# A nanobody against a Campylobacter RNA-binding protein

The target was an RNA-binding protein from Campylobacter, possibly a single domain of it.

Target sequence: MIKEFLKQYAMLIAEYPEKVTIEEIQHEDNFVEIIITADKSDTGKLIGRDGRIINAIKTVISAYKSKNKTSYKVNIKALEE

Starting nanobody, numbered sequentially like the target: QVQLQESGGGSVQPGGSLTLSCAASGYTAHIYEMGWFRQAPGKENEGVAAIRWRSGRITYADSVKGRFTISRDNAKDTVYLRMNSLKPEDTAIYYCASIDVDLEELTVNLYWGQGTQVTVSS

The two are predicted to dock like this:
Amino acid sequence: MIKEFLKQYAMLIAEYPEKVTIEEIQHEDNFVEIIITADKSDTGKLIGRDGRIINAIKTVISAYKSKNKTSYKVNIKALEE
Amino acid sequence: QVQLQESGGGSVQPGGSLTLSCAASGYTAHIYEMGWFRQAPGKENEGVAAIRWRSGRITYADSVKGRFTISRDNAKDTVYLRMNSLKPEDTAIYYCASIDVDLEELTVNLYWGQGTQVTVSS
Repeated sequence: MIKEFLKQYAMLIAEYPEKVTIEEIQHEDNFVEIIITADKSDTGKLIGRDGRIINAIKTVISAYKSKNKTSYKVNIKALEE
Repeated sequence: QVQLQESGGGSVQPGGSLTLSCAASGYTAHIYEMGWFRQAPGKENEGVAAIRWRSGRITYADSVKGRFTISRDNAKDTVYLRMNSLKPEDTAIYYCASIDVDLEELTVNLYWGQGTQVTVSS
């Protein structure tokens, strides 16, 4: 699943992988929202100038056999405190 | 939000040509990359061609190199896929996709069009 893949990816590059959490929200019209929460110092690394999350998304969708093309929103948030 | 609309699909004989277009509308300020995927019945999605919005970098699948050309209209949020020397194995639904990145809100969005059918048969 894309959620599990993105979580493992985020934990691989985060300085504080133990603080990474991920939520998945299914919306209507084949739309999924994913919220990745991480330490404030890690949020910029996750999205990155080189499109690290972008590449992860592209990898997952290239292996996909679904008849329905699912749209995604991936939001990266800093853990407060 | 971005909406994508494909057009230009149809039926052609082997060796023929078609040009697909994909118009992006809505909030297009954050487009990072647009491109084309295709899916034949029972097969996985296959990336076909993509263009990075800022740099203009283009990538192609090996199966279409030399036959397909992706381009964009600098005045519009529209990409094109010119398909030459079409083969029966190019038969698929072709989907436009965009990846949008908002670095202020730290979001990445993937949007799909509805798809346009391309059929290559004798």

All structures and binding outcomes described here were computed, not measured.

## CDR3 along the target's strand

The first design combined L106P and L110R in CDR3. L106 had packed against target I47 and I76, and L110 against target I61 and Y72, each also forming a backbone hydrogen bond to the strand. Predicted binding was far weaker, and no reliable pose emerged. Proline cannot donate a backbone hydrogen bond, and arginine brings charge to a nonpolar site, so either could have been responsible.

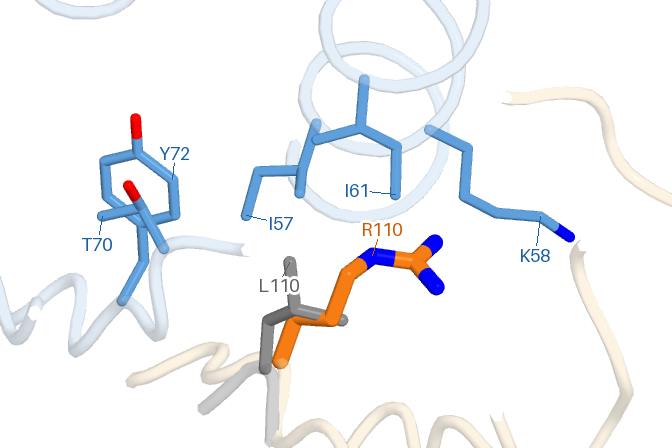
L110R overlaid on the incumbent's pose near target I57, I61 and Y72, with the old side chain gray, the new one orange and target residues blue. Dashes in these pictures mark polar contacts in a single prediction; some don't hold up in repeat predictions, and the text doesn't count them.

The starting sequence, still the best so far and thus the incumbent, next received E33L, L106I and N109A. E33 in CDR1 had formed a salt bridge with target K58, L106 had touched target I47 and I76, and N109 had rested on target K73. This design greatly underperformed in silico and could not be placed with confidence. Leucine cannot preserve the salt bridge, a plausible cost, although the three effects were inseparable.

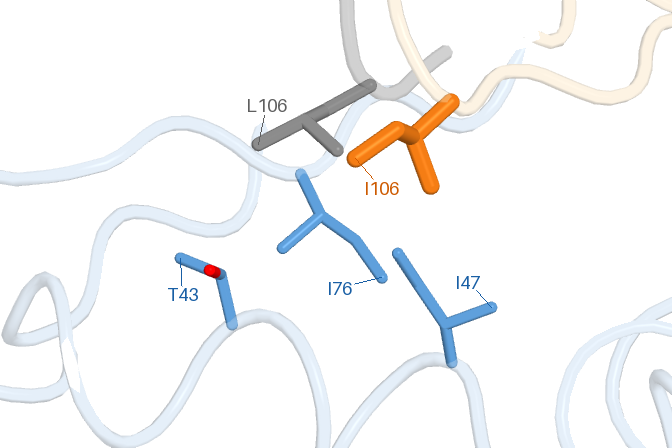
L106I beside target T43, I47 and I76.

N109W and L110D altered the neighbors that touched target K73 and target I61 and Y72, respectively. Predicted binding was sharply reduced. W109 still lay against K73 and D110 hydrogen-bonded to the Y72 backbone, but the pose shifted, and neither position 110 nor framework F37 packed on I61 any longer. Aspartate was probably a poor partner for this hydrophobic surface.

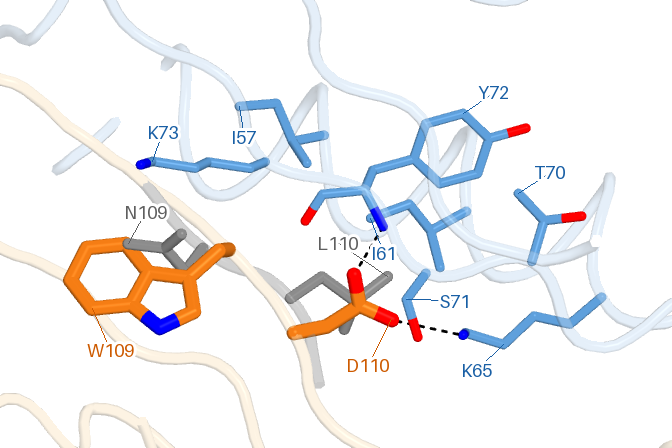
L110D and N109W with target I61, Y72 and K73.

Another design paired E105Q, at a residue that only grazed target N75, with L110Y over target I61 and Y72. Predicted binding was essentially unchanged, and the incumbent stayed. Q105 made no lasting contact, while Y110 kept the backbone bond and packed on target K58 and I61. A ring evidently fitted, though binder F37 lost its contact with I61.

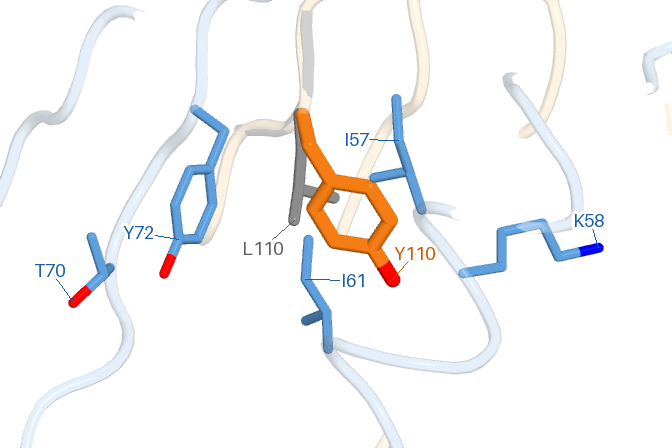
L110Y among target I57, K58, I61 and Y72.

## The target's helices and adjoining loop

Y32R replaced a CDR1 ring lying on target I54, and D102E lengthened a CDR3 residue that brushed target I47. The pair was expected to reduce affinity greatly and gave no dependable pose. Exchanging an aromatic contact for a charge beside isoleucine seemed the likelier cause.

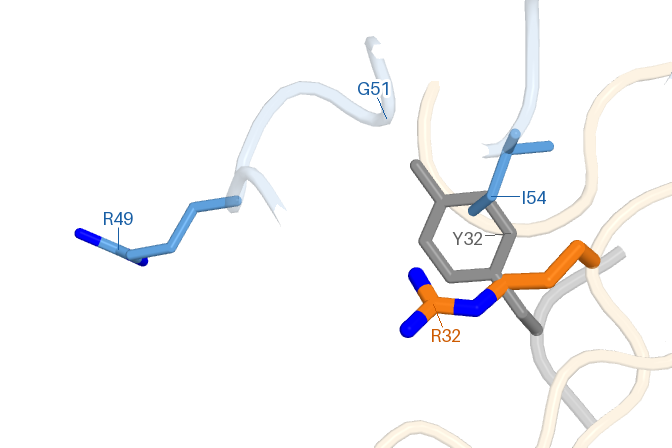
Y32R near target R49, G51 and I54.

S55G changed a CDR2 residue with no persistent target contact, while L110F revisited the site on target I61 and Y72. Predicted binding was improved, and this design became the incumbent. F110 retained the backbone bond and packed on both I57 and I61 of the target helix, while binder L106 and T107 gained hydrogen bonds to target N75. Fuller coverage of the two isoleucines probably helped, although a contribution from G55, itself without steady contacts, could not be excluded.

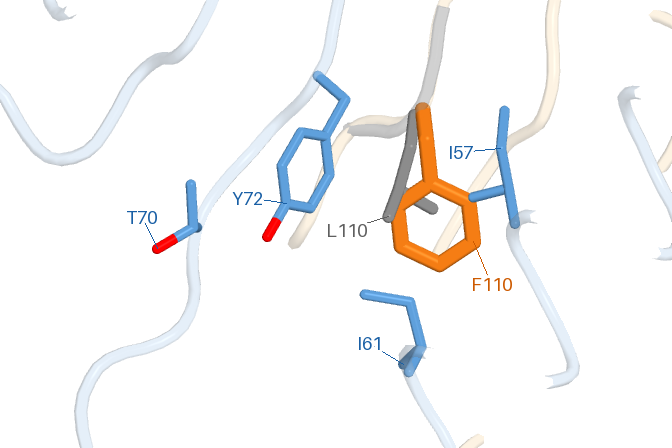
L110F against target I57, I61 and Y72.

V101R and L103E placed charges in CDR3 where valine had touched target I54 and leucine target I47. The design outperformed the incumbent in silico, and both substitutions were carried forward. R101 packed on target I47, R49 and I54 and hydrogen-bonded to the backbone of target G48 and R49, while E103 lay against R49. Arginine's length apparently let it cover nonpolar surface and reach the loop. Glutamate may have complemented R49's charge, though no salt bridge was seen.

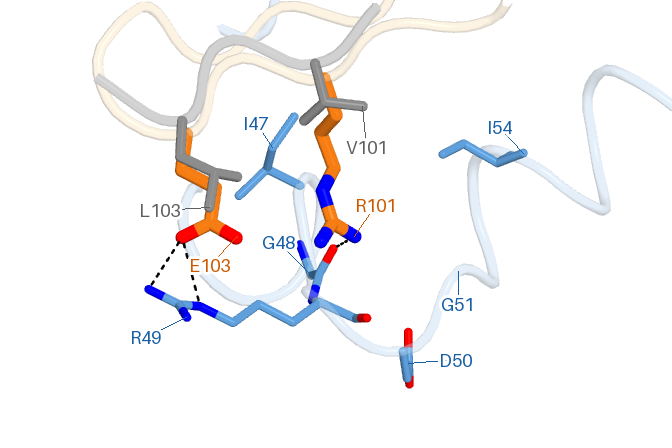
V101R and L103E around target I47, G48, R49 and I54.

Y32F, E103D and T107I changed residues resting on target I54, R49 and N75, respectively. With predicted binding about the same, the incumbent was retained. F32 still covered I54, suggesting that the tyrosine hydroxyl was dispensable. The shorter D103 left R49 and only skimmed target I47, while I107 touched target K73 and N75, so small losses and gains may have canceled.

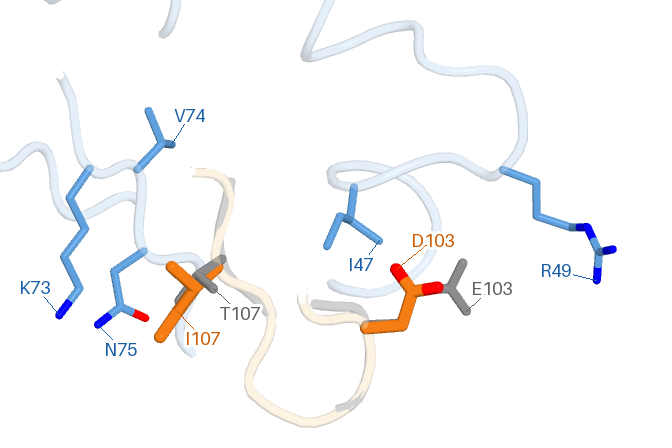
T107I and E103D near target I47, R49, K73 and N75.

## Side chains on the paired strand

The next design carried L106F, N109W and F110V. The original residues had touched target I47 and I76, K73, and I57 and I61, respectively. Predicted binding was effectively unchanged, so none was adopted. F106 extended its contacts to target T43, W109 stayed on K73, and V110 traded the isoleucines for target Y72. Extra packing at 106 may have offset the smaller residue at 110. The tolerance of W109 here also pointed to aspartate as the trouble in the N109W and L110D design.

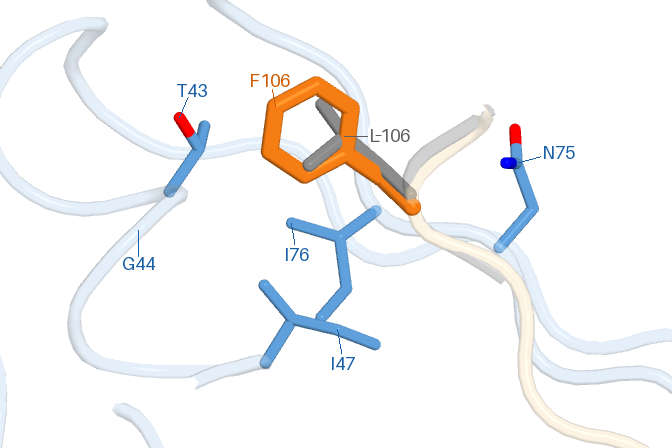
L106F beside target T43, I47, N75 and I76.

Y32M removed the ring on target I54, and T107Y enlarged the residue on target N75. Predicted binding was much weaker, with no credible pose. Either the loss of a rigid ring or crowding along the strand might have explained it.

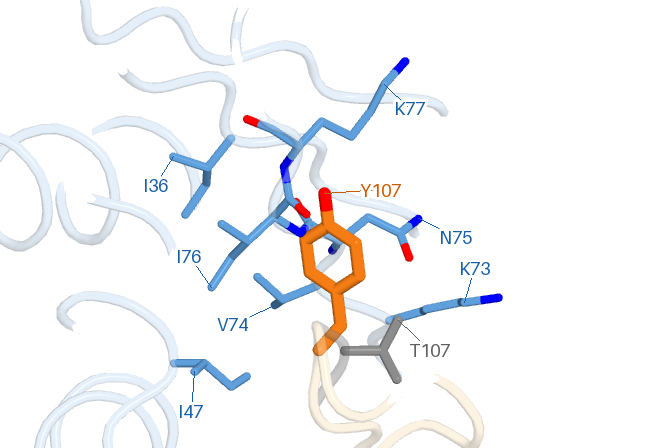
T107Y superimposed on the incumbent's pose near target K73, V74 and N75.

Y32K, I99Q and L106Y were then tested together. Y32 had touched target I54, I99 in CDR3 had packed on target I54 and K58, and L106 had covered target I47 and I76. The combination underperformed badly in silico. K32 lost steady contact and Q99 kept only I54, whereas Y106 made the same contacts as the tolerated F106. The polar substitutions around I54 were therefore the more likely liability.

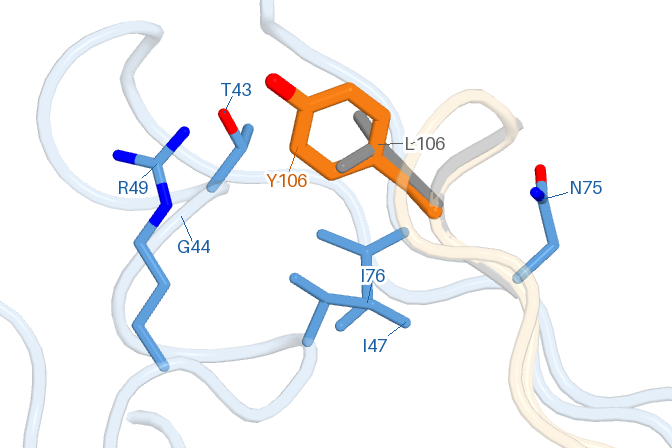
L106Y with target T43, I47, N75 and I76.

A50S, at a CDR2 position without stable contacts, accompanied T107R over target N75 and F110M over target I57 and I61. Predicted binding was greatly reduced, and the pose was unresolved. Repulsion between R107 and nearby target K73 was one possibility, and loss of the ring at 110 another.

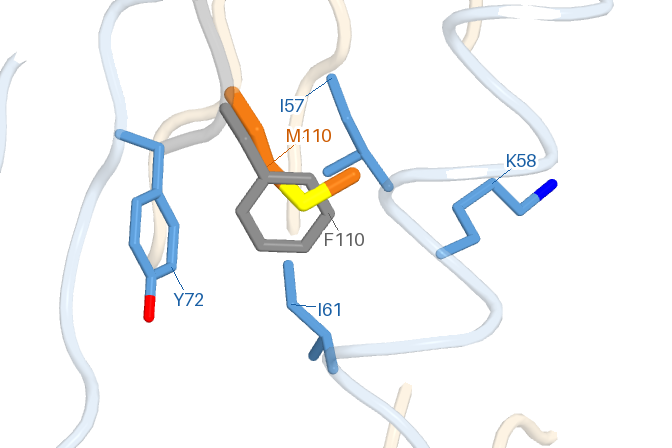
F110M placed on the incumbent's pose beside target I57, K58, I61 and Y72.

T107L and F110L put leucine at the same two CDR3 sites, on target N75 and on target I57 and I61. Predicted binding was weaker. L107 touched target K73 and N75, and L110 touched I57, I61 and Y72, but framework E44 and N45 lost contacts with target A63 and K69, respectively. The local contacts did not explain the decline, though it agreed with the earlier gain on introducing F110.

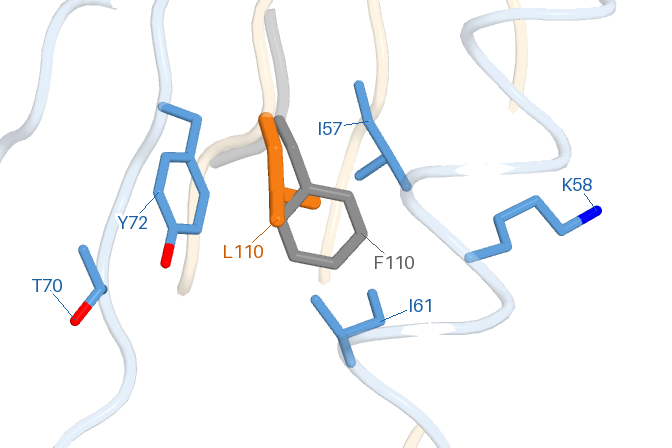
F110L near target I57, I61 and Y72.

R54E reversed a charge in CDR2 that had no steady target partner. It came with L106K, at the residue on target I47 and I76, and N109T, beside target K73. This design was expected to enhance affinity and became the incumbent. K106 packed on target T43 and I76 and preserved the backbone bond, T109 stayed on K73, and E54 still made no steady contact. Threonine's preference for strands, or E54's attraction toward a lysine-rich surface, may have helped, but the contacts offered no clear explanation.

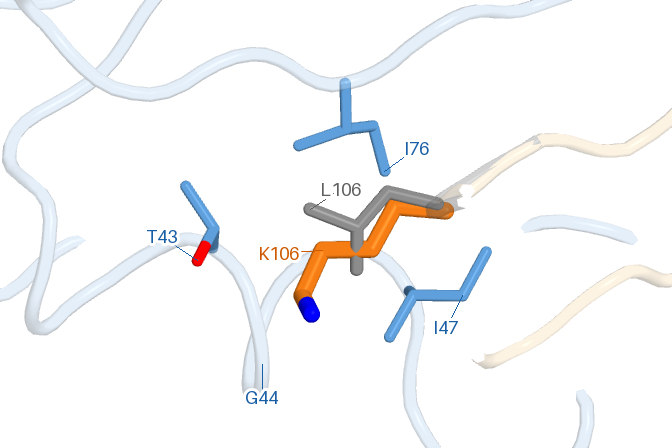
L106K beside target T43, I47 and I76.

## CDR1 and the base of CDR3

Y32F and E33D made conservative changes to the residues contacting target I54 and K58. Predicted binding fell steeply, and no trustworthy pose was found. Because F32 had been tolerated before, suspicion fell on D33, which may have been too short to hold the salt bridge.

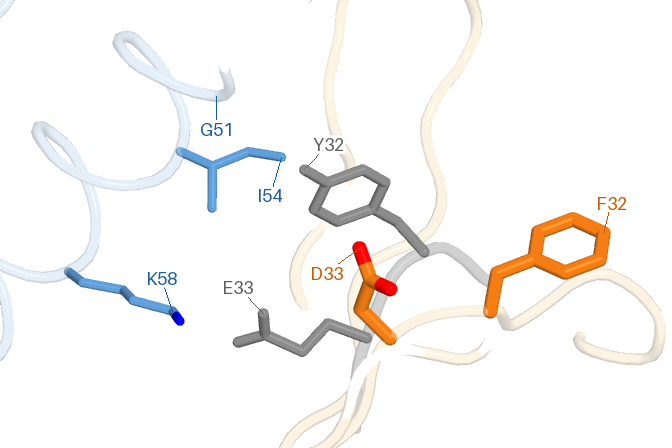
E33D and Y32F mapped onto the incumbent's pose near target G51, I54 and K58.

F110D replaced the ring on target I57 and I61, and Y111R changed a residue that scarcely reached target S71. Predicted binding was far weaker. D110 kept I61 and gained a salt bridge with target K65, while R111 only brushed target F31. However, the pose shifted, the I57 contact vanished, and framework Q39 lost hydrogen bonds to the backbone of target K65 and S66. The new ion pair apparently could not compensate.

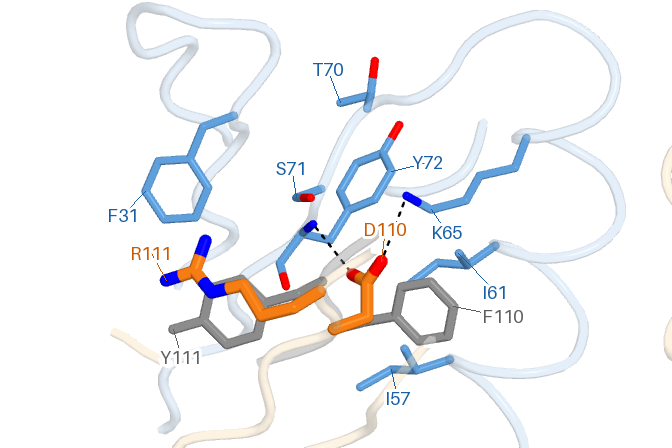
F110D and Y111R with target F31, I57, I61, K65 and S71.

## The assembled interface

The best design overall carried R54E, S55G, V101R, L103E, L106K, N109T and L110F. Its predicted binding was far stronger than that of the starting nanobody, and its interface was modelled with confidence.

Final sequence: QVQLQESGGGSVQPGGSLTLSCAASGYTAHIYEMGWFRQAPGKENEGVAAIRWEGGRITYADSVKGRFTISRDNAKDTVYLRMNSLKPEDTAIYYCASIDRDEEEKTVTFYWGQGTQVTVSS

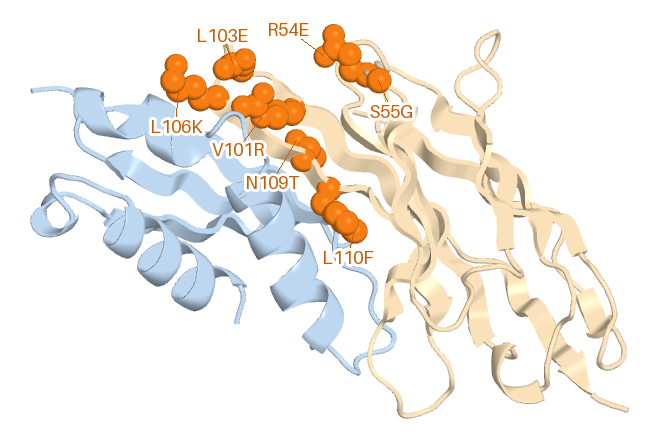
The final complex, with the target pale blue, the binder pale orange and side chains that differ from the start shown as orange spheres.

The predictions favored a CDR3 paired with the target's strand, through backbone bonds from binder 106, 108 and 110 to target I76, V74 and Y72. Nonpolar side chains covered the adjacent helix: F110 on target I57 and I61, V108 on target I54 and I57, and I99 with an aromatic residue at 32 on target I54. Framework F37 and W112 added packing on target I61, while Q39 and N45 hydrogen-bonded to the target loop spanning Y64 to K69.

Charge was favored at particular sites, with E33 paired to target K58 and R101 reaching the backbone of target G48. Position 106 accepted leucine, phenylalanine or lysine, and threonine served at 107 and 109. Although substitutions were always tested in groups, the predictions argued against charge at 110, proline in the paired strand, tyrosine or arginine at 107, loss of the ring at 32, and replacement of E33, even by aspartate.